# A nanobody against ribosomal protein L27

The surface that the nanobody covered on 60S ribosomal protein L27 was made of short strands, the loops beside them and the tail of the chain. Exposed aliphatic and aromatic side chains lay next to arginines and accessible backbone groups, offering both nonpolar packing and polar pairing. All structures here were predicted, and every verdict on binding came from computed assessments of their interfaces, not from experiment.

Target sequence: MFSVVLQGRHAGKKVVVIKQQDEGTKEHGFPYVIAAGIERYPLKVTKSMGAKKLARRSKIKPFIKVINYNHLFPTRYALELEGLKGVVSNDTFKEVSQREEAKKAIKKLFEERYQSGKNRWFFTPLRF

Starting nanobody: EVQLVESGGGLVQAGGSLRLSCVASGIDLEDYALAWYRQPPGNERDWVATIRKSRKRYADSVKGRFTVSRDNAKNTLYLQMNSLEPEDTATYYCWDLDDDIWGQGTLVTVSS

Here is the predicted structure of the unmutated complex.
């Protein structure tokens, strides 16, 4: 479920779709997704780095966003990210604390995936 | 090695039509996510259209006037532009979203 945002503030960013709402809602009158992506990418790491340096360079700042379905385009990269189920709901964006908790969970998941070496394409920024 | 080369730009009158081509090498276009972007003079790049397999997306400003398509036998991406307006004046780029490769662009100027 890797996609690229085509336009808007996050244009050129890689995202994963967490939840899809095909019919829109009262709050969003268009088909949309809740997607997570990377605001600040991790630095390059090597197998020879010490644990402290590795952890520092692996830090990721994620974002979560409601995105118009028509501004996303799926890539050829397939992905299974089971840890993202239930991280967000329709209510996540109603309160700052729920949004911040969702971002913390996503950050941990992304950092674990990056450190394991999985999904390397997702953790490489596009030259947009 | 993936390479993209655009062509087909030129000067055209408002209301006219033009077809841009983007010839690809090193990829099979059918499997790749590909896009057209444009950069008006002095402005940032704007999304125009995207295609992967049979799925197509268009920016609102070009919907109904532009058609993106692909010819797999020629490994070529096309942008058919109809009912051109002066606001469509820009350098048009093709972009391989999967490999993050850009073409060098082709200039379209819409007069009047």
């Amino acid at each position: 479920m890797f996609s690229v945002v085509l336009q808007g503030r996050h244009a050129g960013k890689k995202v994963v779709v967490i939840k899809q709402q095909d019919e829109g809602t009262k709050e969003h009158g268009f088909p949309y997704v809740i997607a997570a992506g990377i605001e600040r990418y991790p630095l390059k790491v090597t197998k020879s780095m010490g644990a402290k340096k590795l952890a520092r360079r692996s830090k990721i700042k994620p974002f979560i966003k409601v995105i118009n379905y028509n501004h996303l385009f799926p890539t050829r990269y397939a992905l299974e990210l089971e840890g993202l189920k239930g991280v967000v709901s329709n209510d996540t964006f109603k309160e700052v604390s729920q949004r911040e908790e969702a971002k913390k969970a996503i950050k941990k998941l992304f950092e674990e995936r990056y450190q394991s070496g999985k999904n390397r394409w997702f953790f490489t920024p596009l030259r947009f | 090695e993936v390479q993209l080369v655009e062509s087909g730009g030129g000067l055209v009158q408002a209301g006219g039509s033009l077809r841009l081509s983007c010839v690809a090498s090193g990829i099979d276009l059918e499997d790749y996510a590909l896009a057209w972007y444009r950069q008006p003079p002095g402005n940032e790049r704007d999304w125009v259209a995207t295609i992967r397999k049979s799925r197509k997306r268009y920016a609102d400003s070009v919907k109904g006037r532009f058609t993106v398509s692909r010819d797999n036998a020629k490994n070529t991406l096309y942008l058919q532009m109809n009912s051109l307006e002066p606001e469509d004046t820009a350098t048009y780029y093709c972009w391989d979203l999967d490999d993050d490769i850009w073409g060098q662009g082709t200039l379209v100027t819409v007069s009047s």

Residues are numbered sequentially along each chain, not by an antibody numbering scheme. In the starting model, the binder's CDR2 gathered around target F73, while CDR3 reached from target V4 and R76 to the tail at L126, R127 and F128. CDR1 touched target F73 and R76, and the framework met target L6, Q7 and F128. Each design was made from the best one so far, the incumbent, and compared with it.

## CDR3 and the target's tail

The first design combined D100F and I101Q in CDR3 and ranked far lower than the starting nanobody. Binder D100 had lain against target L126 and R127, hydrogen bonding to the backbone of R127 and forming a salt bridge with its side chain, whereas binder I101 only grazed R127. The variant could not be placed reliably on the target, so its contacts were unknown. Phenylalanine has neither a charge nor a polar side-chain group, which made the loss of aspartate the likelier cause, though the mutations were not tested separately.

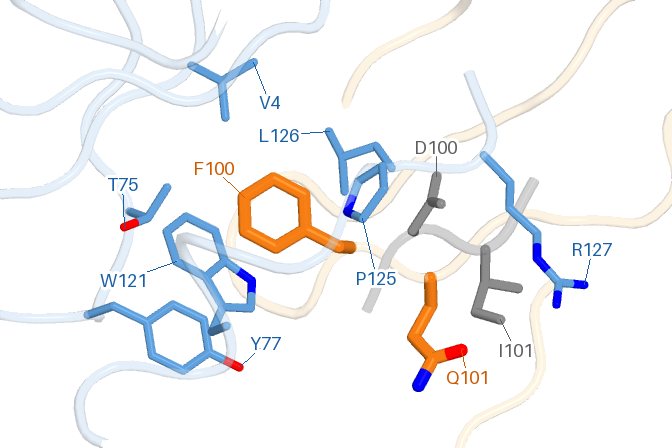
D100F and I101Q near target W121, L126 and R127, with old side chains in gray, new ones in orange and target residues in blue. In every panel, a dashed line is a polar contact in that particular model; the description keeps to bonds found in a majority of the models.

## CDR2 around target F73

With R52L, the nanobody was predicted to bind much more weakly. Binder R52 had stretched across target F73, T75 and R76, and the leucine version yielded no trustworthy complex. Although arginine is charged, its long stem and flat tip also make a good packing surface. A shorter, branched leucine probably could not cover the same ground.

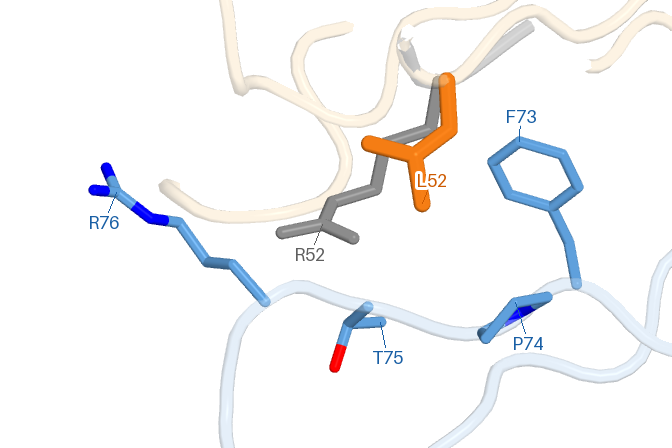
R52L beside target F73, P74, T75 and R76.

T50I, also in CDR2, ranked lower. Binder T50 sat against target L6 and F73, nonpolar neighbours that might seem to invite isoleucine, yet the mutant's placement was uncertain. Isoleucine is larger than threonine and lacks its hydroxyl, so crowding was one possible explanation. A hydrophobic patch does not necessarily have room for more hydrophobic bulk.

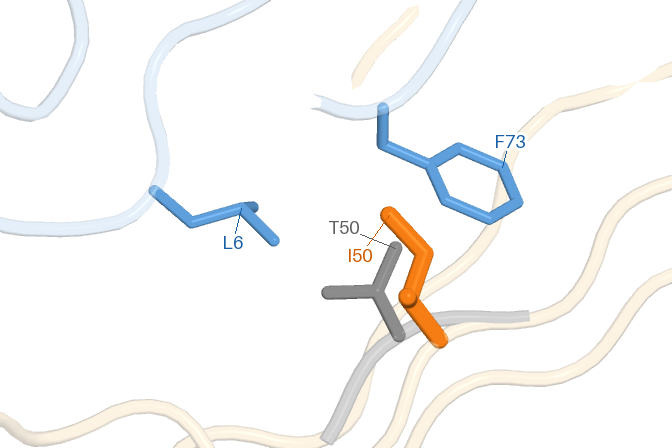
T50I next to target L6 and F73.

The design carrying R57N ranked far below the incumbent. Binder R57 had rested on target N70 and F73, and with asparagine the prediction settled on no dependable arrangement. Asparagine can still make hydrogen bonds, but it is neutral and much shorter, so polarity alone appeared insufficient here.

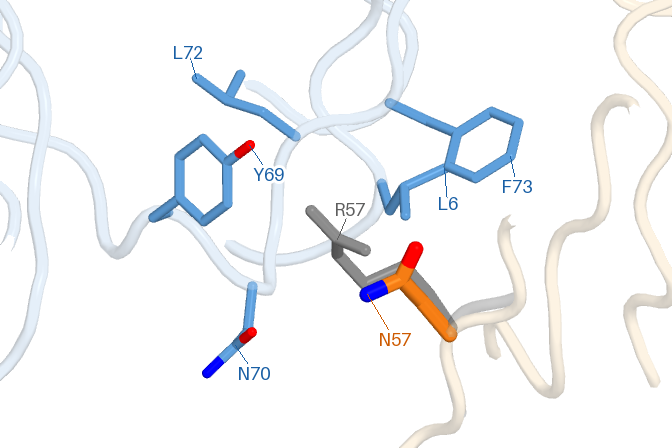
R57N laid onto the earlier design's pose, near target Y69, N70, L72 and F73.

Pairing I51V with R52Y gave a design predicted to bind more weakly. Binder I51 had only brushed target F73, while R52 had covered F73, T75 and R76. No reliable pose emerged. The result fitted the idea that position 52 needed arginine's flexible reach, which a rigid ring does not supply, but I51V could also have contributed. The starting nanobody remained the incumbent.

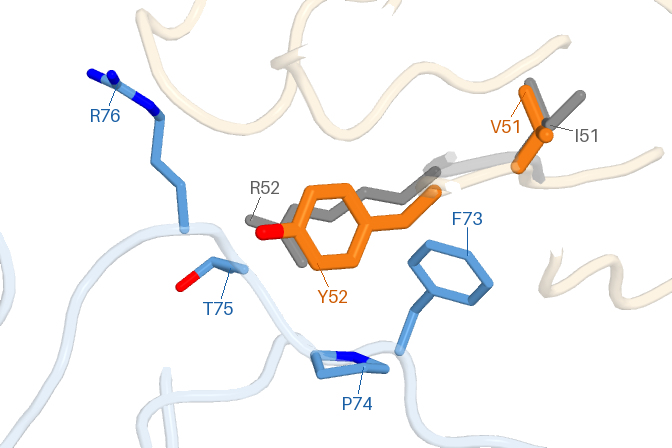
I51V and R52Y beside target F73, P74, T75 and R76.

## CDR3 between target V4 and R76

L97F and D98H, introduced together, ranked higher, and both were carried forward in a new incumbent. Binder L97 had touched only target V4, while the larger F97 also reached L6 and F73. Binder H98 kept the hydrogen bonds that D98 had made to the backbone of target R76 and, through its own backbone, to W121. It also spread its packing from R76 to T75 and Y77.

The exchange cost the salt bridge between binder D98 and target R76, and binder Y32 lost its hydrogen bond to the same arginine. Broader packing by the rings may have outweighed these losses, since an exposed salt bridge competes with water and often contributes little. This comparison could not divide the credit between the mutations.

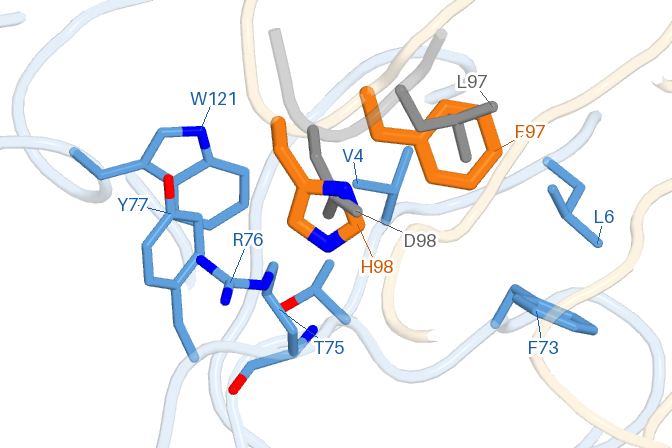
L97F and D98H among target V4, L6, F73, T75, R76, Y77 and W121.

## The CDR2 side, from target Y69 to P74

R55L was predicted to tighten binding and joined the incumbent. Binder R55 had hydrogen bonded to target Y69 in the starting model, but by this stage it only lay against F73 and P74. Leucine kept that packing without bringing a charge to a nonpolar spot. Nearby, binder R57 gained contact with target Y69 and a hydrogen bond to the backbone of L72, while binder T50 lost touch with L6. The benefit may therefore have come partly from letting the neighbouring arginine settle more closely.

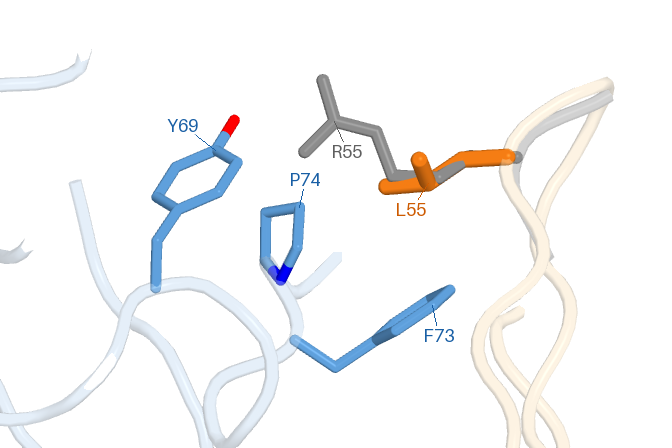
R55L near target Y69, F73 and P74.

R57I ranked far lower than this incumbent. Binder R57 now packed against target Y69, N70 and F73 as well as bonding to the L72 backbone, and the isoleucine variant had no credible docked position. Isoleucine offers nonpolar surface, but its side chain could neither reach as far nor donate that hydrogen bond.

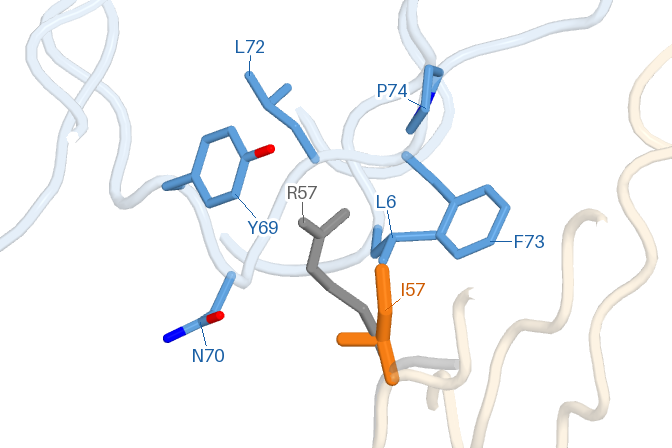
R57I laid onto the earlier design's pose, facing target Y69, N70, L72 and F73.

## CDR1 and the contact at target R127

D28S in CDR1 left the ranking about level and was not kept. Neither aspartate nor serine at this binder position made steady contact with the target, so removing the negative charge apparently mattered little.

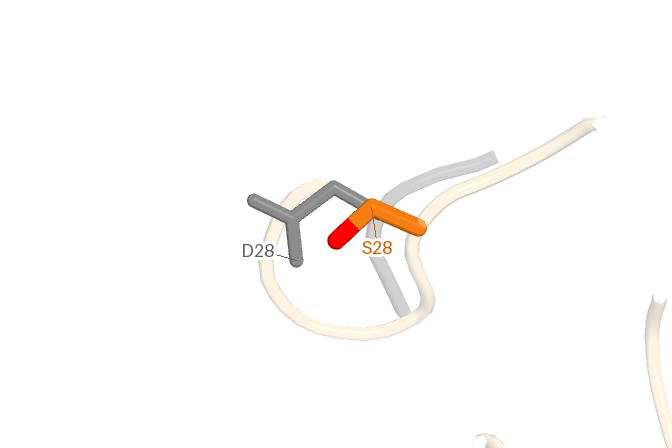
D28S, with no target residue close enough to be drawn.

The D100Y design was predicted to bind far more weakly. In the incumbent, binder D100 still touched target L126 and held R127 through a salt bridge and a hydrogen bond to its backbone. With tyrosine, the complex could not be modelled with confidence. This time the mutation stood alone, strengthening the inference from D100F that a bulky, neutral ring was a poor substitute for a small acid at the tail. Size and charge had changed together, so either could have been responsible.

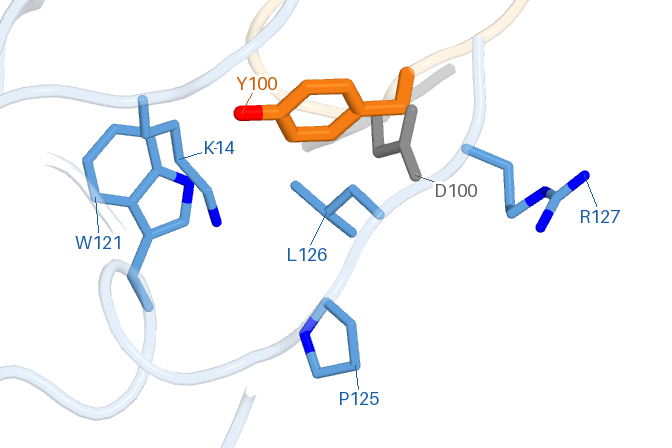
D100Y near target K14, W121, P125, L126 and R127.

## Target F73 from either side

R57W in CDR2 together with F97T in CDR3 ranked far lower. Binder R57 had spanned target Y69, N70, L72 and F73, and in this incumbent F97 lay on V4, F73 and T75. The double mutant's position was unresolved. Both changes altered the packing around F73, and because other replacements of R57 had been costly on their own, the effect of threonine could not be read.

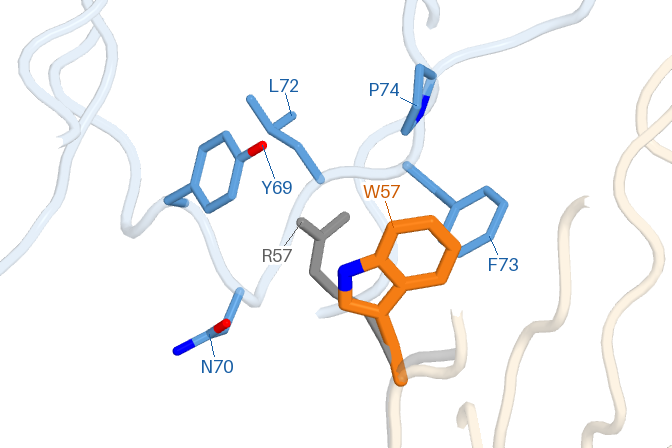
R57W laid onto the earlier design's pose, near target Y69, N70, L72, F73 and P74.

For R57Y with F97L, the prediction was also much weaker binding. The same contacts were at stake, and again no dependable complex formed in the model. Tyrosine can pack and donate a hydrogen bond, but it may have been unable to do so with arginine's geometry. The return to leucine at binder position 97 kept this from being a clean test.

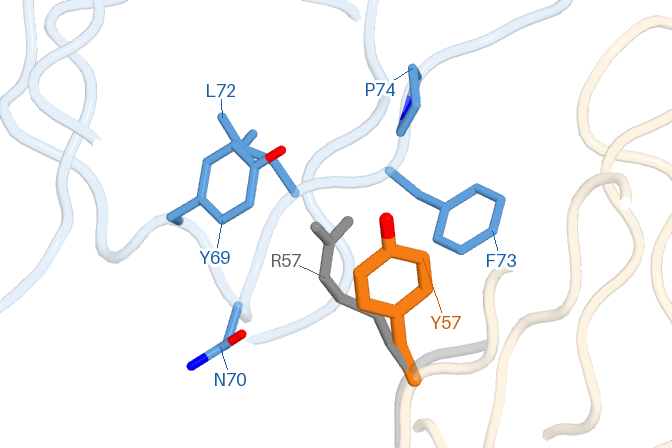
R57Y laid onto the earlier design's pose, beside target Y69, N70, L72, F73 and P74.

T50N plus R52L fell far below the incumbent in the ranking. Binder T50 had been touching target F73, and R52 both F73 and R76, but the variant gave no pose firm enough to interpret. R52L alone had already caused a large drop in the starting nanobody and could have accounted for this one, leaving little to learn about asparagine.

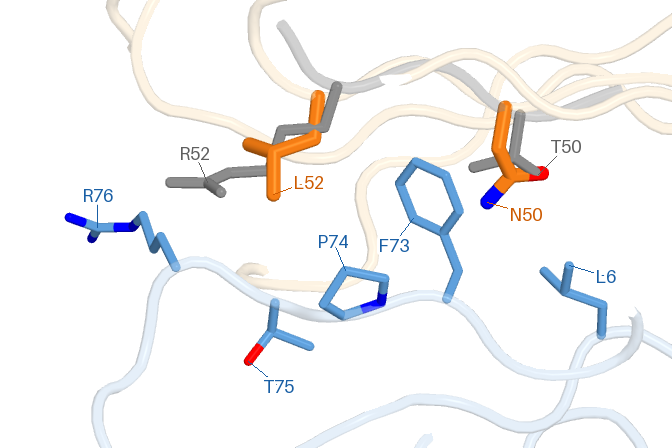
T50N and R52L near target L6, F73, T75 and R76.

With R57M alone, predicted binding was far weaker, and the binder's placement became uncertain. Methionine is long and flexible, a reasonable mimic of the arginine stem that packed on target Y69, N70 and F73. It lacks the charged tip and its hydrogen-bond donors, however. Together with the other substitutions here, this suggested that binder position 57 needed reach and arginine's polar end at once.

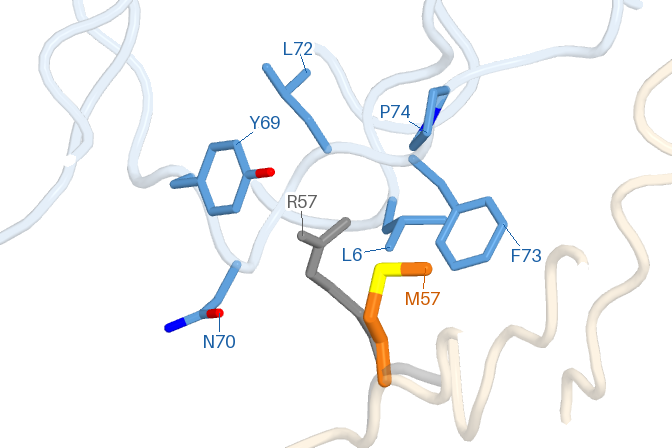
R57M laid onto the earlier design's pose, near target Y69, N70, L72 and F73.

The L55Y design ranked much lower. Binder L55 had fitted against target F73 and P74, and the tyrosine version could not be docked convincingly. Aromatic rings often pair well with phenylalanine and proline, but this site had accommodated only flexible arginine and compact leucine. A broad, rigid ring may not have fitted, or may have disturbed binder R57.

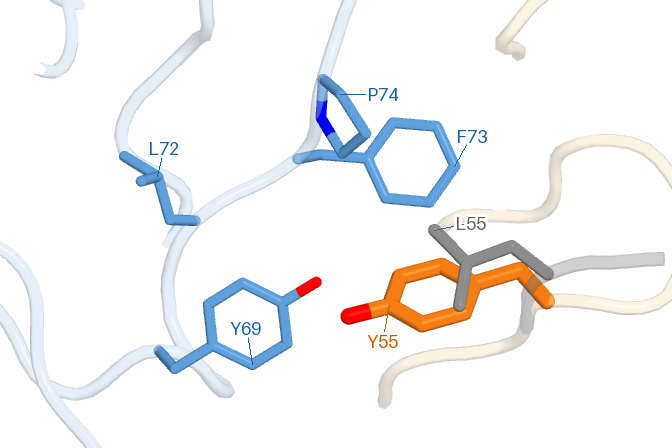
L55Y beside target Y69, L72, F73 and P74.

F97L on its own ranked about the same as the incumbent, which kept its phenylalanine. Binder L97 still touched target V4 but gave up F97's contacts with F73 and T75, so those contacts evidently added little. This pointed to D98H as the main source of the earlier joint gain, although the background now included L55. It also implicated R57Y in the large drop seen when that mutation accompanied F97L.

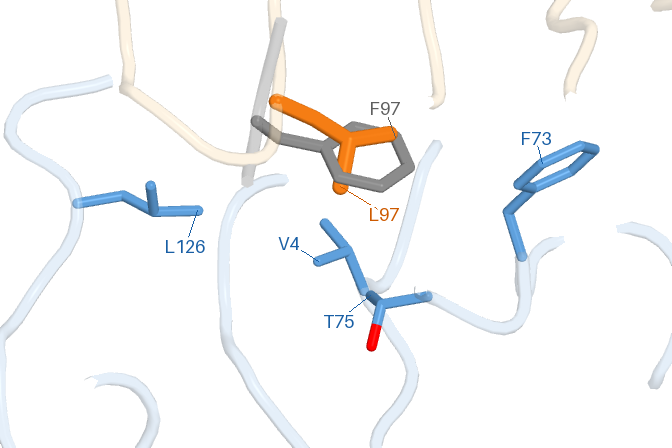
F97L among target V4, F73, T75 and L126.

## CDR1 beside target R76

Y32I was predicted to bind more tightly, and it became the incumbent. Binder Y32 had leaned on target R76, no longer hydrogen bonding to it, whereas I32 scarcely reached it. Elsewhere, binder T50 regained contact with target L6, and framework residue W102 formed a hydrogen bond to the backbone of target R127. The local contact did not explain the gain. Removing the ring may have let the whole nanobody seat slightly differently.

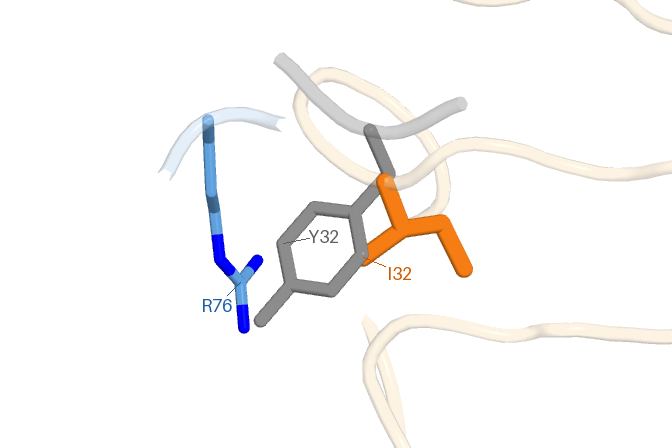
Y32I next to target R76.

L29I made no appreciable difference to the ranking and was not carried forward. Neither residue at this binder position touched the target consistently, and exchanging one aliphatic isomer for another probably left the loop much as it was.

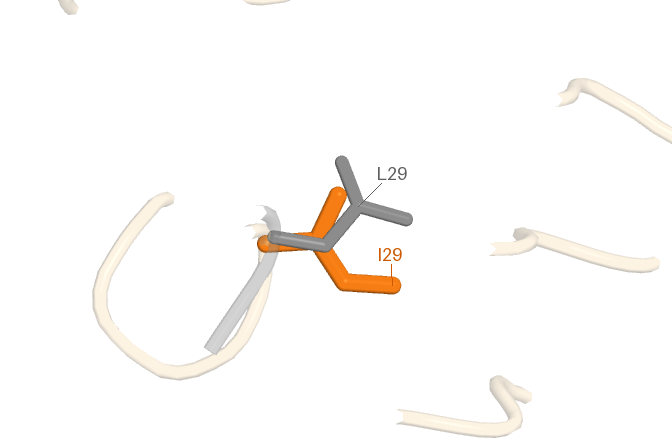
L29I, with no target residue near enough to be drawn.

## What the L27 surface favored

The best design overall carried Y32I, R55L, L97F and D98H. It ranked far higher than the starting nanobody, and its interface was predicted with confidence.

Final nanobody: EVQLVESGGGLVQAGGSLRLSCVASGIDLEDIALAWYRQPPGNERDWVATIRKSLKRYADSVKGRFTVSRDNAKNTLYLQMNSLEPEDTATYYCWDFHDDIWGQGTLVTVSS

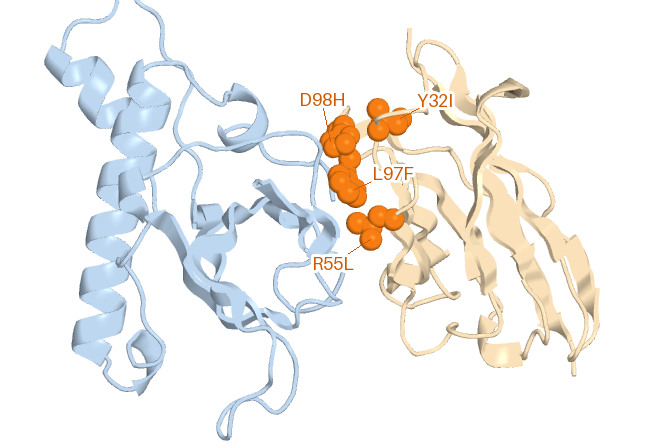
The whole final complex, with the target in pale blue, the binder in pale orange and side chains that differ from the start as orange spheres.

The predictions favored a binder that surrounded target F73 with closely fitted side chains. Binder R57 appeared especially hard to replace, packing on target Y69, N70 and F73 and, in the final model, hydrogen bonding to Y69 and the L72 backbone. Binder R52 supplied reach from F73 to R76. Position 55 suited leucine against F73 and P74, and position 50 did better with threonine than with isoleucine.

In CDR3, the models favored histidine at 98 along target T75 to Y77, and either leucine or phenylalanine at 97 over V4. Aspartate was preferred at 100 beside target R127. Its salt bridge was absent from the final model, so small size and hydrogen bonding to the target backbone may have mattered as much as charge. Binder Y37, W47, W95 and W102 covered target L6, Q7 and the tail, but were never varied.

In CDR1, isoleucine was favored over tyrosine at 32, while the changes at 28 and 29, away from the target, made little difference. The predictions argued against replacing binder R52 or R57, adding bulk at 50, or putting aromatic rings at 55 or 100.